Substitutions in a nanobody directed at a DUF4926 protein

The target is a DUF4926 domain-containing protein from an Actinomycetota bacterium, possibly represented here by a single domain. Its site consists mainly of strands and adjoining loops, where hydrophobic side chains lie among acidic ones.

Target sequence: MLTMDYRMVDVLNADQLEENDLIGIAESIVKIISITPTKEGFVLIHEDEYGEKDVLEIFDDEQFELFILE

Starting nanobody: QVQLQESGGGLVQAGGSLRLTCALSERIPNLVWMGWFRQPPGKEREFVASLVVSDGIIHYTDSVKGRFTISRDNAENTLYLQMNSLKTEDTAVYYCAALESLPPGVRRSYDYWGQGTQVTVSS

Modelled complex:
């Protein structure tokens, strides 16, 4: 039986995030689809494991767990 | 209190055009972002286009680039999506959304969503 496992590999500052990164948001892991700067941070478009897109504002002083899928 | 209402959807033949309008019932303080998502039949909601309020940076998903145009009229509290060269795969319920930046010390912005407007593109 094949399972999908996420492994946390780093903690990134908001300005270190890149498209296609898998990051922790609240209790979920999401893939970053786009990152757009604002005056105090960024707006992310992100995709959950089912492909559903959503939007979130993040701030310059925030940090995020970075994951890889094994 | 703030409500977003989409309009302008309908049935259109492939190659045609539609203009969607999203009206905000009142001004959102500290509005930072507005955008359009869509949900095709039997699929999850996907991103279409967005606009950052402060500097007007615009983003489109690849499948609509060159065909769709997002714009905003600040004076009328209105967001638009001009959809040209429509294809059957553009068939979806279209939602507008907006983000309000909350005061310092609040971790998450507050998001507003419309109820959606149906766009159906026939071949």
């Amino acid at each position: 039986m094949l399972t999908m496992d996420y492994r946390m590999v780093d903690v990134l500052n908001a300005d270190q995030l890149e498209e296609n990164d898998l990051i922790g948001i609240a209790e979920s892991i999401v893939k970053i689809i786009s990152i757009t700067p604002t005056k105090e941070g960024f707006v992310l478009i992100h995709e959950d494991e089912y492909g559903e897109k959503d939007v979130l504002e993040i701030f310059d002083d925030e940090q995020f767990e970075l994951f890889i899928l094994e | 209190q703030v409500q977003l209402q989409e309009s302008g959807g309908g049935l259109v033949q492939a190659g045609g055009s539609l203009r969607l309008t999203c009206a905000l019932s009142e001004r959102i303080p500290n509005l930072v972002w507005m955008g359009w998502f869509r949900q095709p039949p039997g699929k999850e909601r996907e991103f279409v286009a967005s606009l950052v309020v402060s500097d007007g940076i615009i983003h489109y998903t690849d499948s609509v680039k060159g065909r769709f145009t997002i714009s905003r009229d600040n004076a009328e509290n209105t967001l638009y999506l001009q959809m040209n060269s429509l294809k059957t795969e553009d068939t979806a319920v279209y939602y507008c959304a907006a983000l309000e930046s909350l005061p310092p010390g609040v971790r998450r912005s507050y998001d507003y969503w419309g109820q959606g407007t149906q766009v159906t593109v026939s071949s």

Residues are numbered sequentially along each chain. All structures and binding effects are computed predictions, not measurements.

In the starting model, binder framework residues F37, E44, R45 and F47 meet target I45 and G51 to V55, while the CDR loops cover neighboring parts of the site. Each mutant is compared with the template, the best design so far, and replaces it only if predicted to bind better.

1. W33G+L99I changes binder W33 in CDR1, which packs against target V43, I45 and V55, and binder L99 in CDR3, which lies against target V55 and L56. With both substitutions, predicted binding comes out weaker than for the template. No reliable pose emerges. Losing the large indole ring could uncover the hydrophobic patch, but the two effects cannot be separated.

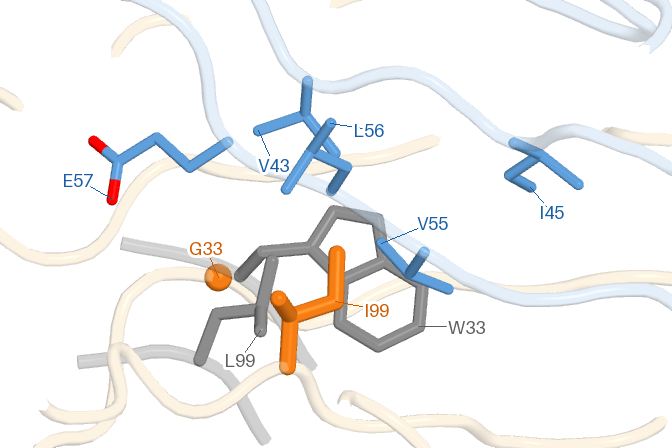
W33G+L99I beside target V43, I45, V55, L56 and E57, with old side chains gray, new ones orange and target residues blue. Here and below, any dashes link polar atoms that lie close in one sampled model; the text counts only contacts that most of the models share.

2. S54L replaces a CDR2 serine that only grazes target K39. If it is adopted, the template is expected to be the better binder. The mutant cannot be placed with confidence. Leucine may be too bulky for this spot, although such a faint original contact explains little.

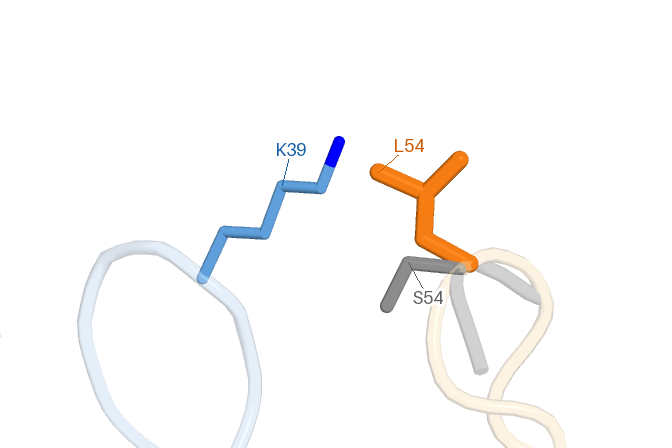
S54L near target K39, with the mutant laid onto the template's pose.

3. I57P+S101V alters binder I57 in CDR2, which rests on target T36, and binder S101 in CDR3, which hydrogen-bonds to target E57. Carrying this pair, the nanobody is predicted to be a weaker binder than the template. Its docking is uncertain. Valine lacks the hydroxyl needed for the hydrogen bond and proline restricts the backbone, so either could be responsible.

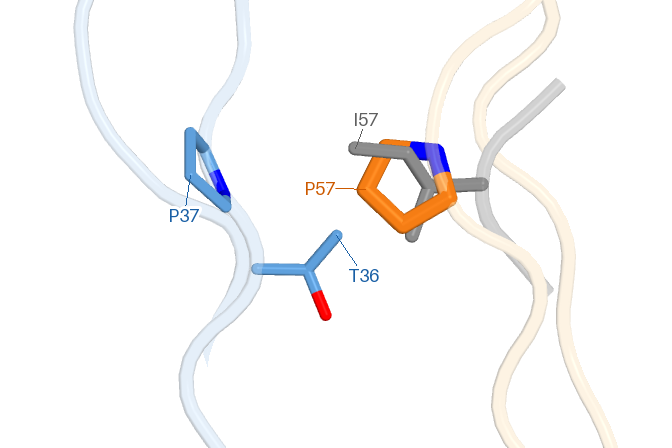
I57P beside target T36 and P37.

4. R108W exchanges a CDR3 arginine that packs against target L56. In the model, this is likely a poorer binder than the template. No dependable arrangement is found. Arginine combines a flexible aliphatic stem with a positive charge suited to an acidic surface, and a rigid, neutral ring may replace neither well.

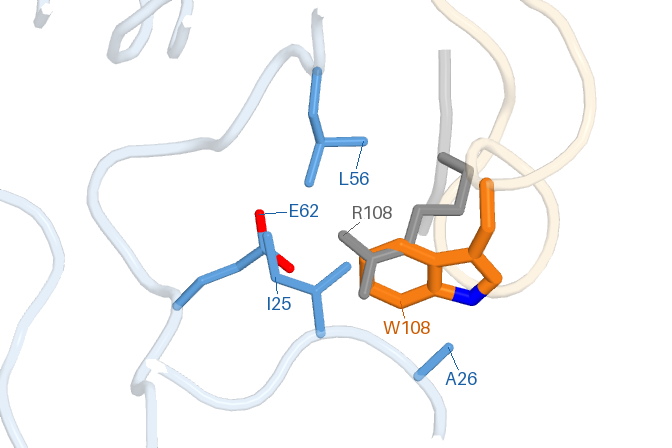
R108W among target I25, A26, L56 and E62.

5. S109I affects a CDR3 serine in marginal contact with target E57. The mutant behaves as a compromised binder in the prediction. Its position on the target is unresolved. Because the serine contributes little directly, a disturbance of the loop's shape is a possible cause.

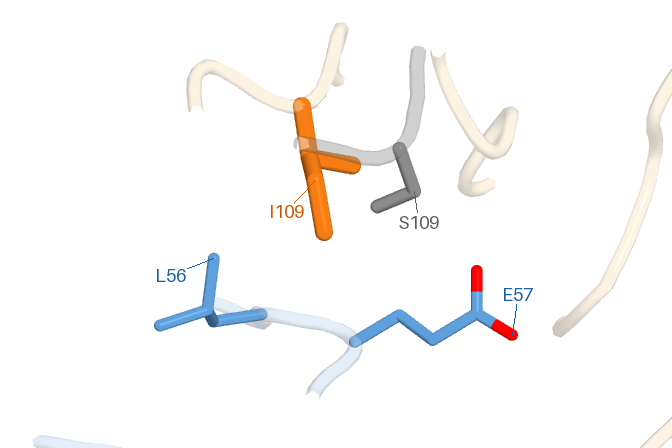
S109I near target L56 and E57.

6. I57Y+S101A returns to binder I57, on target T36, and binder S101, the hydrogen-bond partner of target E57. Against the target, the pair makes for a worse predicted binder. The model settles on no clear pose. As in mutant 3, the serine hydroxyl is gone, but the accompanying change, here a bulky tyrosine, prevents assigning the loss to it.

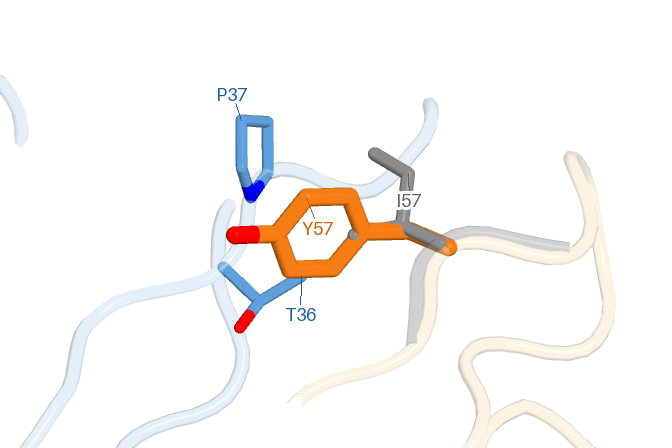
I57Y beside target T36 and P37, with the mutant laid onto the template's pose.

7. S109R puts a long, positive side chain in place of the CDR3 serine that brushes target E57. With S109R, computed binding is weaker than for the template. No trustworthy complex forms, despite the nearby acid. Since isoleucine also fares worse, this position may accommodate larger residues poorly, whatever their charge.

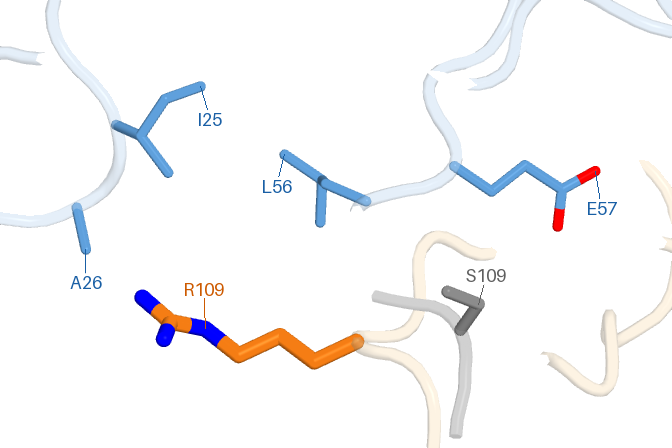
S109R near target I25, A26, L56 and E57, with the mutant laid onto the template's pose.

8. L99V shortens the CDR3 leucine that packs against target V55 and L56. If this substitution goes ahead, the template is predicted to remain the stronger binder. The mutant's binding mode is undetermined. Valine is still hydrophobic but branches closer to the backbone, suggesting that leucine's particular reach and shape matter.

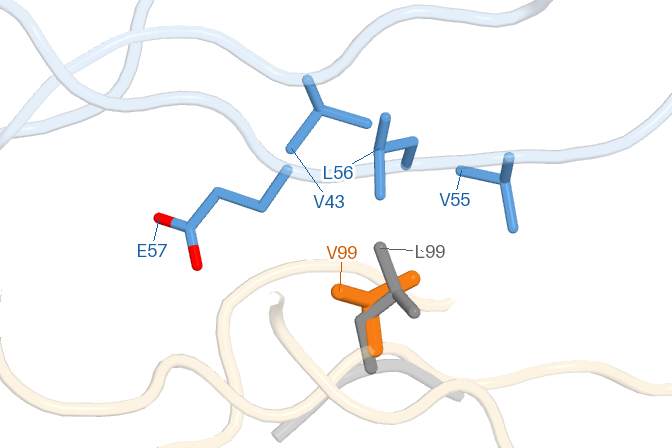
L99V among target V43, V55, L56 and E57.

9. L99P+R107N changes two CDR3 residues, the leucine on target V55 and L56 and an arginine that forms a salt bridge with target E62. Carrying both, the nanobody is probably a weaker binder, according to the model. It has no well-defined pose. Proline cannot mimic leucine and asparagine cannot form a salt bridge, but their shares of the loss are unknown.

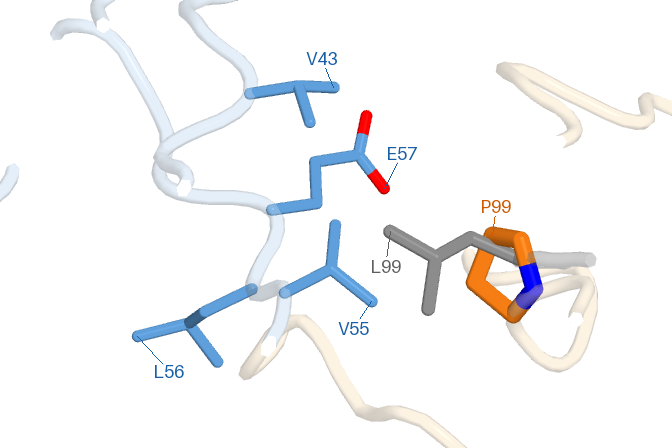
L99P among target V43, V55, L56 and E57, with the mutant laid onto the template's pose.

10. D55L replaces a CDR2 aspartate that scarcely reaches target P37. The result is predicted to be a far better binder and becomes the template. Binder L55 packs against target P37, T38 and K39. Binder V32 and I57 gain contacts with target T38 and P37, respectively, and binder R45 adds a backbone hydrogen bond to target E52, while binder W33 leaves target I45. Leucine probably seats CDR2 by covering nonpolar parts of this stretch, and it also removes a negative charge facing an acidic protein.

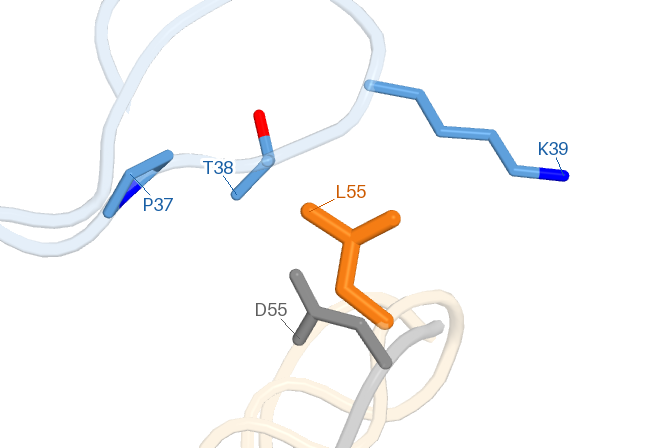
D55L beside target P37, T38 and K39.

11. V32I lengthens a CDR1 valine that now packs against target T38 and E57. The mutant is modelled as a poorer binder than the template. Binder I32 keeps the contact with target E57 but loses T38. The extra carbon apparently spoils a fit that valine achieves between the two.

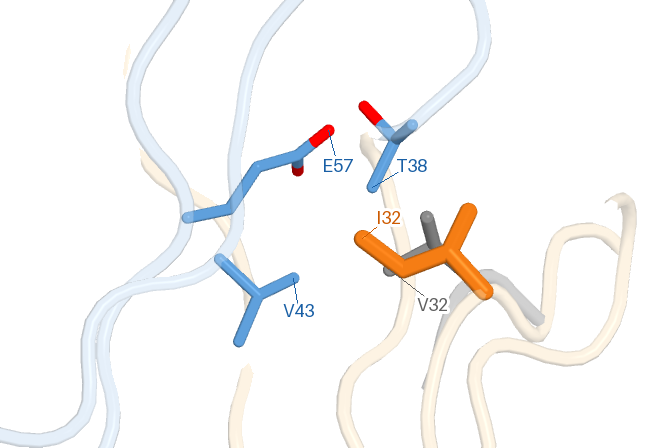
V32I among target T38, V43 and E57.

12. L99Y enlarges the CDR3 leucine, which in this template touches target V43, V55, L56 and E57. Against the target, it makes for a far worse predicted binder. No credible pose remains. Together with L99V, this suggests a space closely fitted to leucine, where neither a shorter side chain nor an aromatic ring serves.

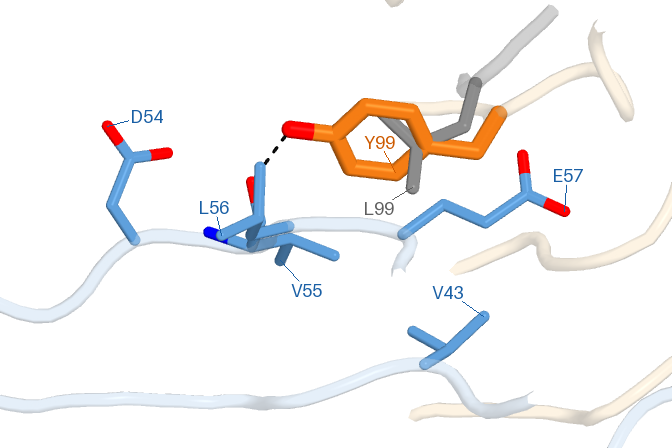
L99Y among target V43, D54, V55, L56 and E57.

13. L102S+D111P changes two CDR3 residues: L102 has no steady target contact, and D111 sits near the like charge of target D54. With this pair, predicted binding comes out stronger, and the mutant becomes the template. Binder P111 packs against target V55, while binder S102 lightly touches target E57 and F59. Trading repulsion for nonpolar contact is a plausible explanation, though neither substitution is tested alone.

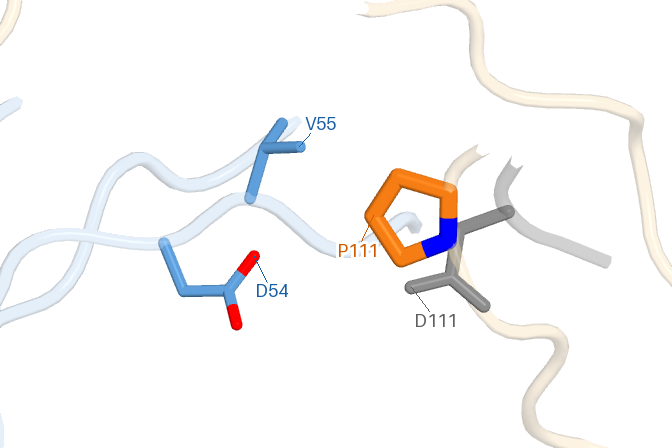
D111P beside target D54 and V55.

14. G105S adds a side chain to a CDR3 glycine with no persistent target contact. If it is made, the template is expected to be outperformed, so G105S is carried forward. The serine also stays clear of the target. However, binder P103 and P104 now pack against target F59, and P104 against target E62, while binder R107 loses a salt bridge with target D61. Serine, being less flexible than glycine, may favor a loop shape that presents the prolines to the aromatic ring.

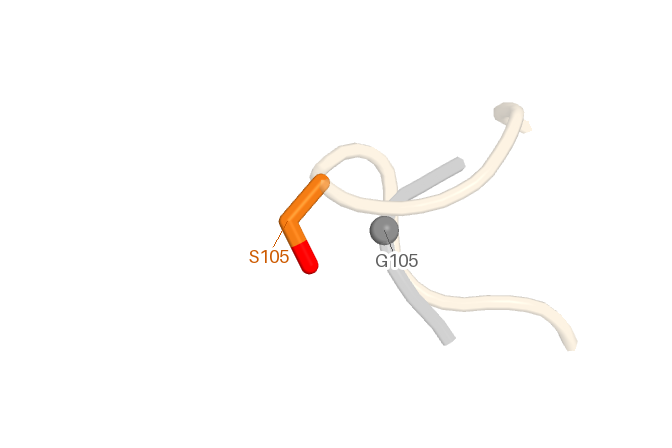
G105S, with no target residue close enough to be drawn.

15. W33L+P104V replaces the CDR1 tryptophan on target V43 and V55 and the CDR3 proline on target F59 and E62. Carrying these substitutions, the nanobody is predicted to bind far more weakly than the template. Its placement becomes unreliable. Both replacements are hydrophobic, which hints that ring size or rigidity matters at one or both positions.

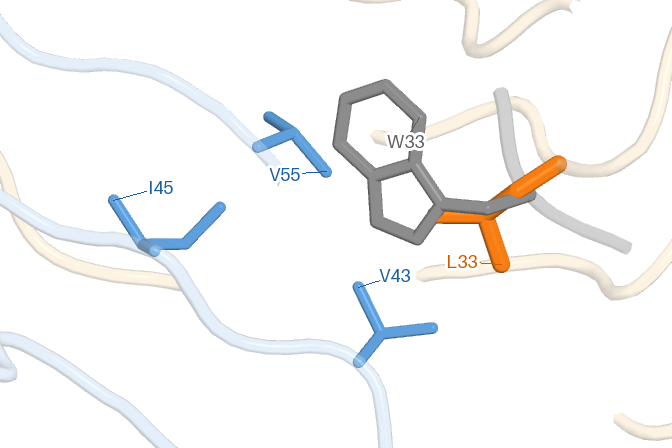
W33L beside target V43, I45 and V55.

16. W33M+L99N alters the same tryptophan, on target V43 and V55, and binder L99, now against target L56 and E57. The computed result is likely a far poorer binder than the template. No convincing complex is obtained. Methionine lacks the broad indole face, and asparagine brings a polar amide to a spot that appears fitted to leucine. Either or both may account for the loss.

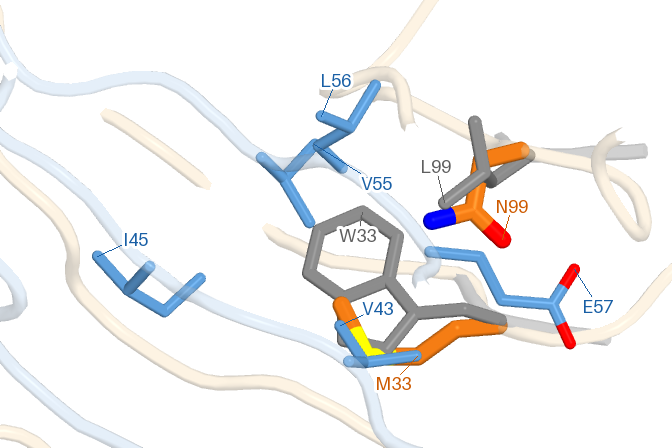
W33M+L99N among target V43, I45, V55, L56 and E57, with the mutant laid onto the template's pose.

17. S109G removes the side chain of a CDR3 serine that now skims target L56. The mutant behaves as a weaker binder in the model. Glycine retains the faint contact and binder L99 gains one with target V43, so the contacts do not explain the decline. With both larger and smaller replacements faring worse, serine may help maintain the loop's conformation.

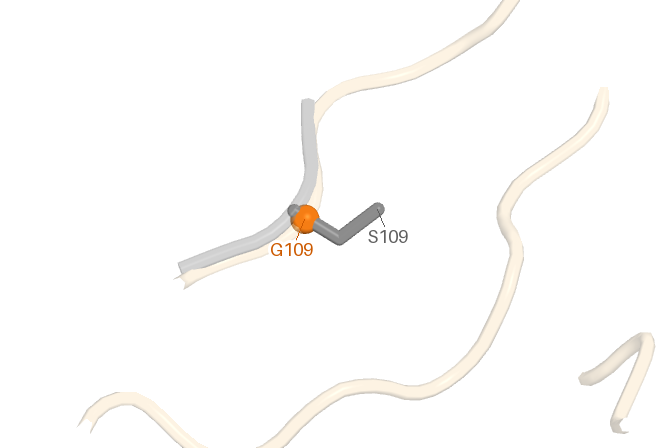
S109G, with no target residue close enough to be drawn.

18. S101D replaces the CDR3 serine that hydrogen-bonds to target E57. Against the target, it makes for a far worse binder in the prediction. The hydrogen bond is lost, and the new carboxylate lies near target E40 and E57. Repulsion probably compounds the loss of a donor, which the earlier valine and alanine replacements also lack.

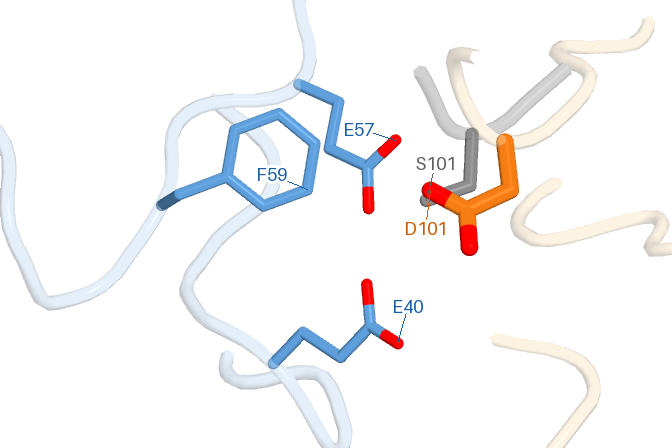
S101D near target E40, E57 and F59.

19. P103G removes a CDR3 proline ring that packs against target F59. With P103G, predicted binding is far weaker than for the template. Glycine hardly reaches F59, binder P104 loses target E62, and binder R108 loses target L56. Binder R107 gains packing on target F59 and a salt bridge with target D61, evidently without compensating. The proline probably both supplies contact surface and stiffens the loop.

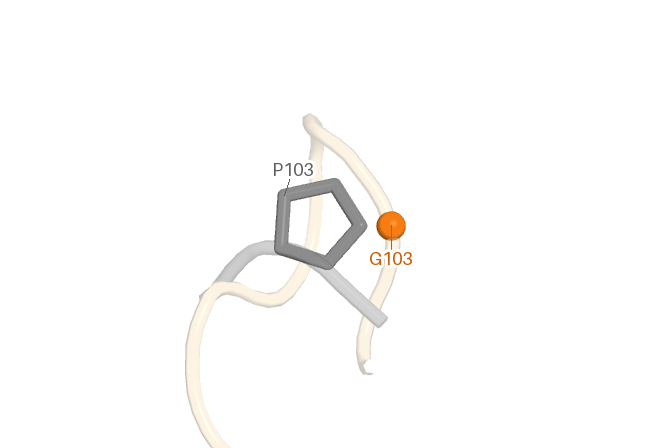
P103G, with the template laid onto the mutant's pose and no target residue close enough to be drawn.

The best design is mutant 14, carrying D55L+L102S+G105S+D111P. It has a confidently modelled interface and is predicted to bind far better than the starting nanobody.

Final sequence: QVQLQESGGGLVQAGGSLRLTCALSERIPNLVWMGWFRQPPGKEREFVASLVVSLGIIHYTDSVKGRFTISRDNAENTLYLQMNSLKTEDTAVYYCAALESSPPSVRRSYPYWGQGTQVTVSS

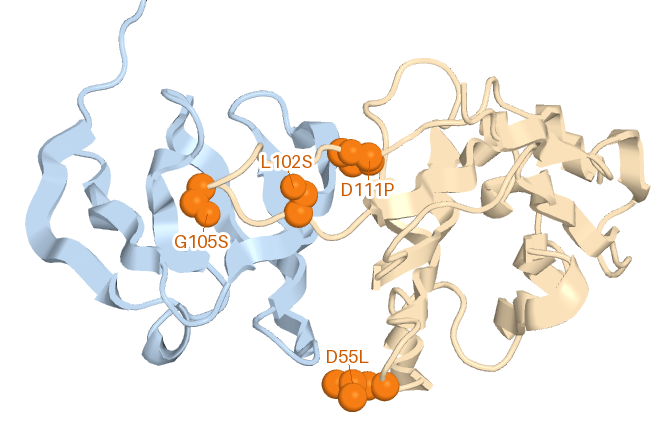
The final complex, with the target pale blue, the binder pale orange and side chains that differ from the start as orange spheres.

The predictions favor a binder that covers the target's nonpolar surface with closely fitted side chains. Leucine at binder position 55, on target P37 to K39, gives the largest gain. Valine suits position 32, leucine suits 99, and prolines at 103 and 104 meet target F59, apparently helped by binder S105. Binder W33, on target V43 and V55, and I57, on target T36 and P37, appear worth retaining, although they are only changed in pairs. Binder P111 adds contact with target V55.

The acidic residues are best met by hydrogen-bond donors and positive charges. Binder S101 pairs with target E57, and binder R108 bonds to that residue's backbone, bridges to target E62 and packs on target L56. In the framework, which is never varied, R45 forms salt bridges with target E52 and D54 and backbone hydrogen bonds with target E52 and K53, while F37 and F47 supply aromatic packing.

The predictions disfavor negative charge facing target E40 and E57, and possibly D54, added bulk at binder positions 32, 54, 99 and 108, a shorter side chain at 99, and glycine at 103. Serine is preferred at binder position 109, even though it hardly touches the target.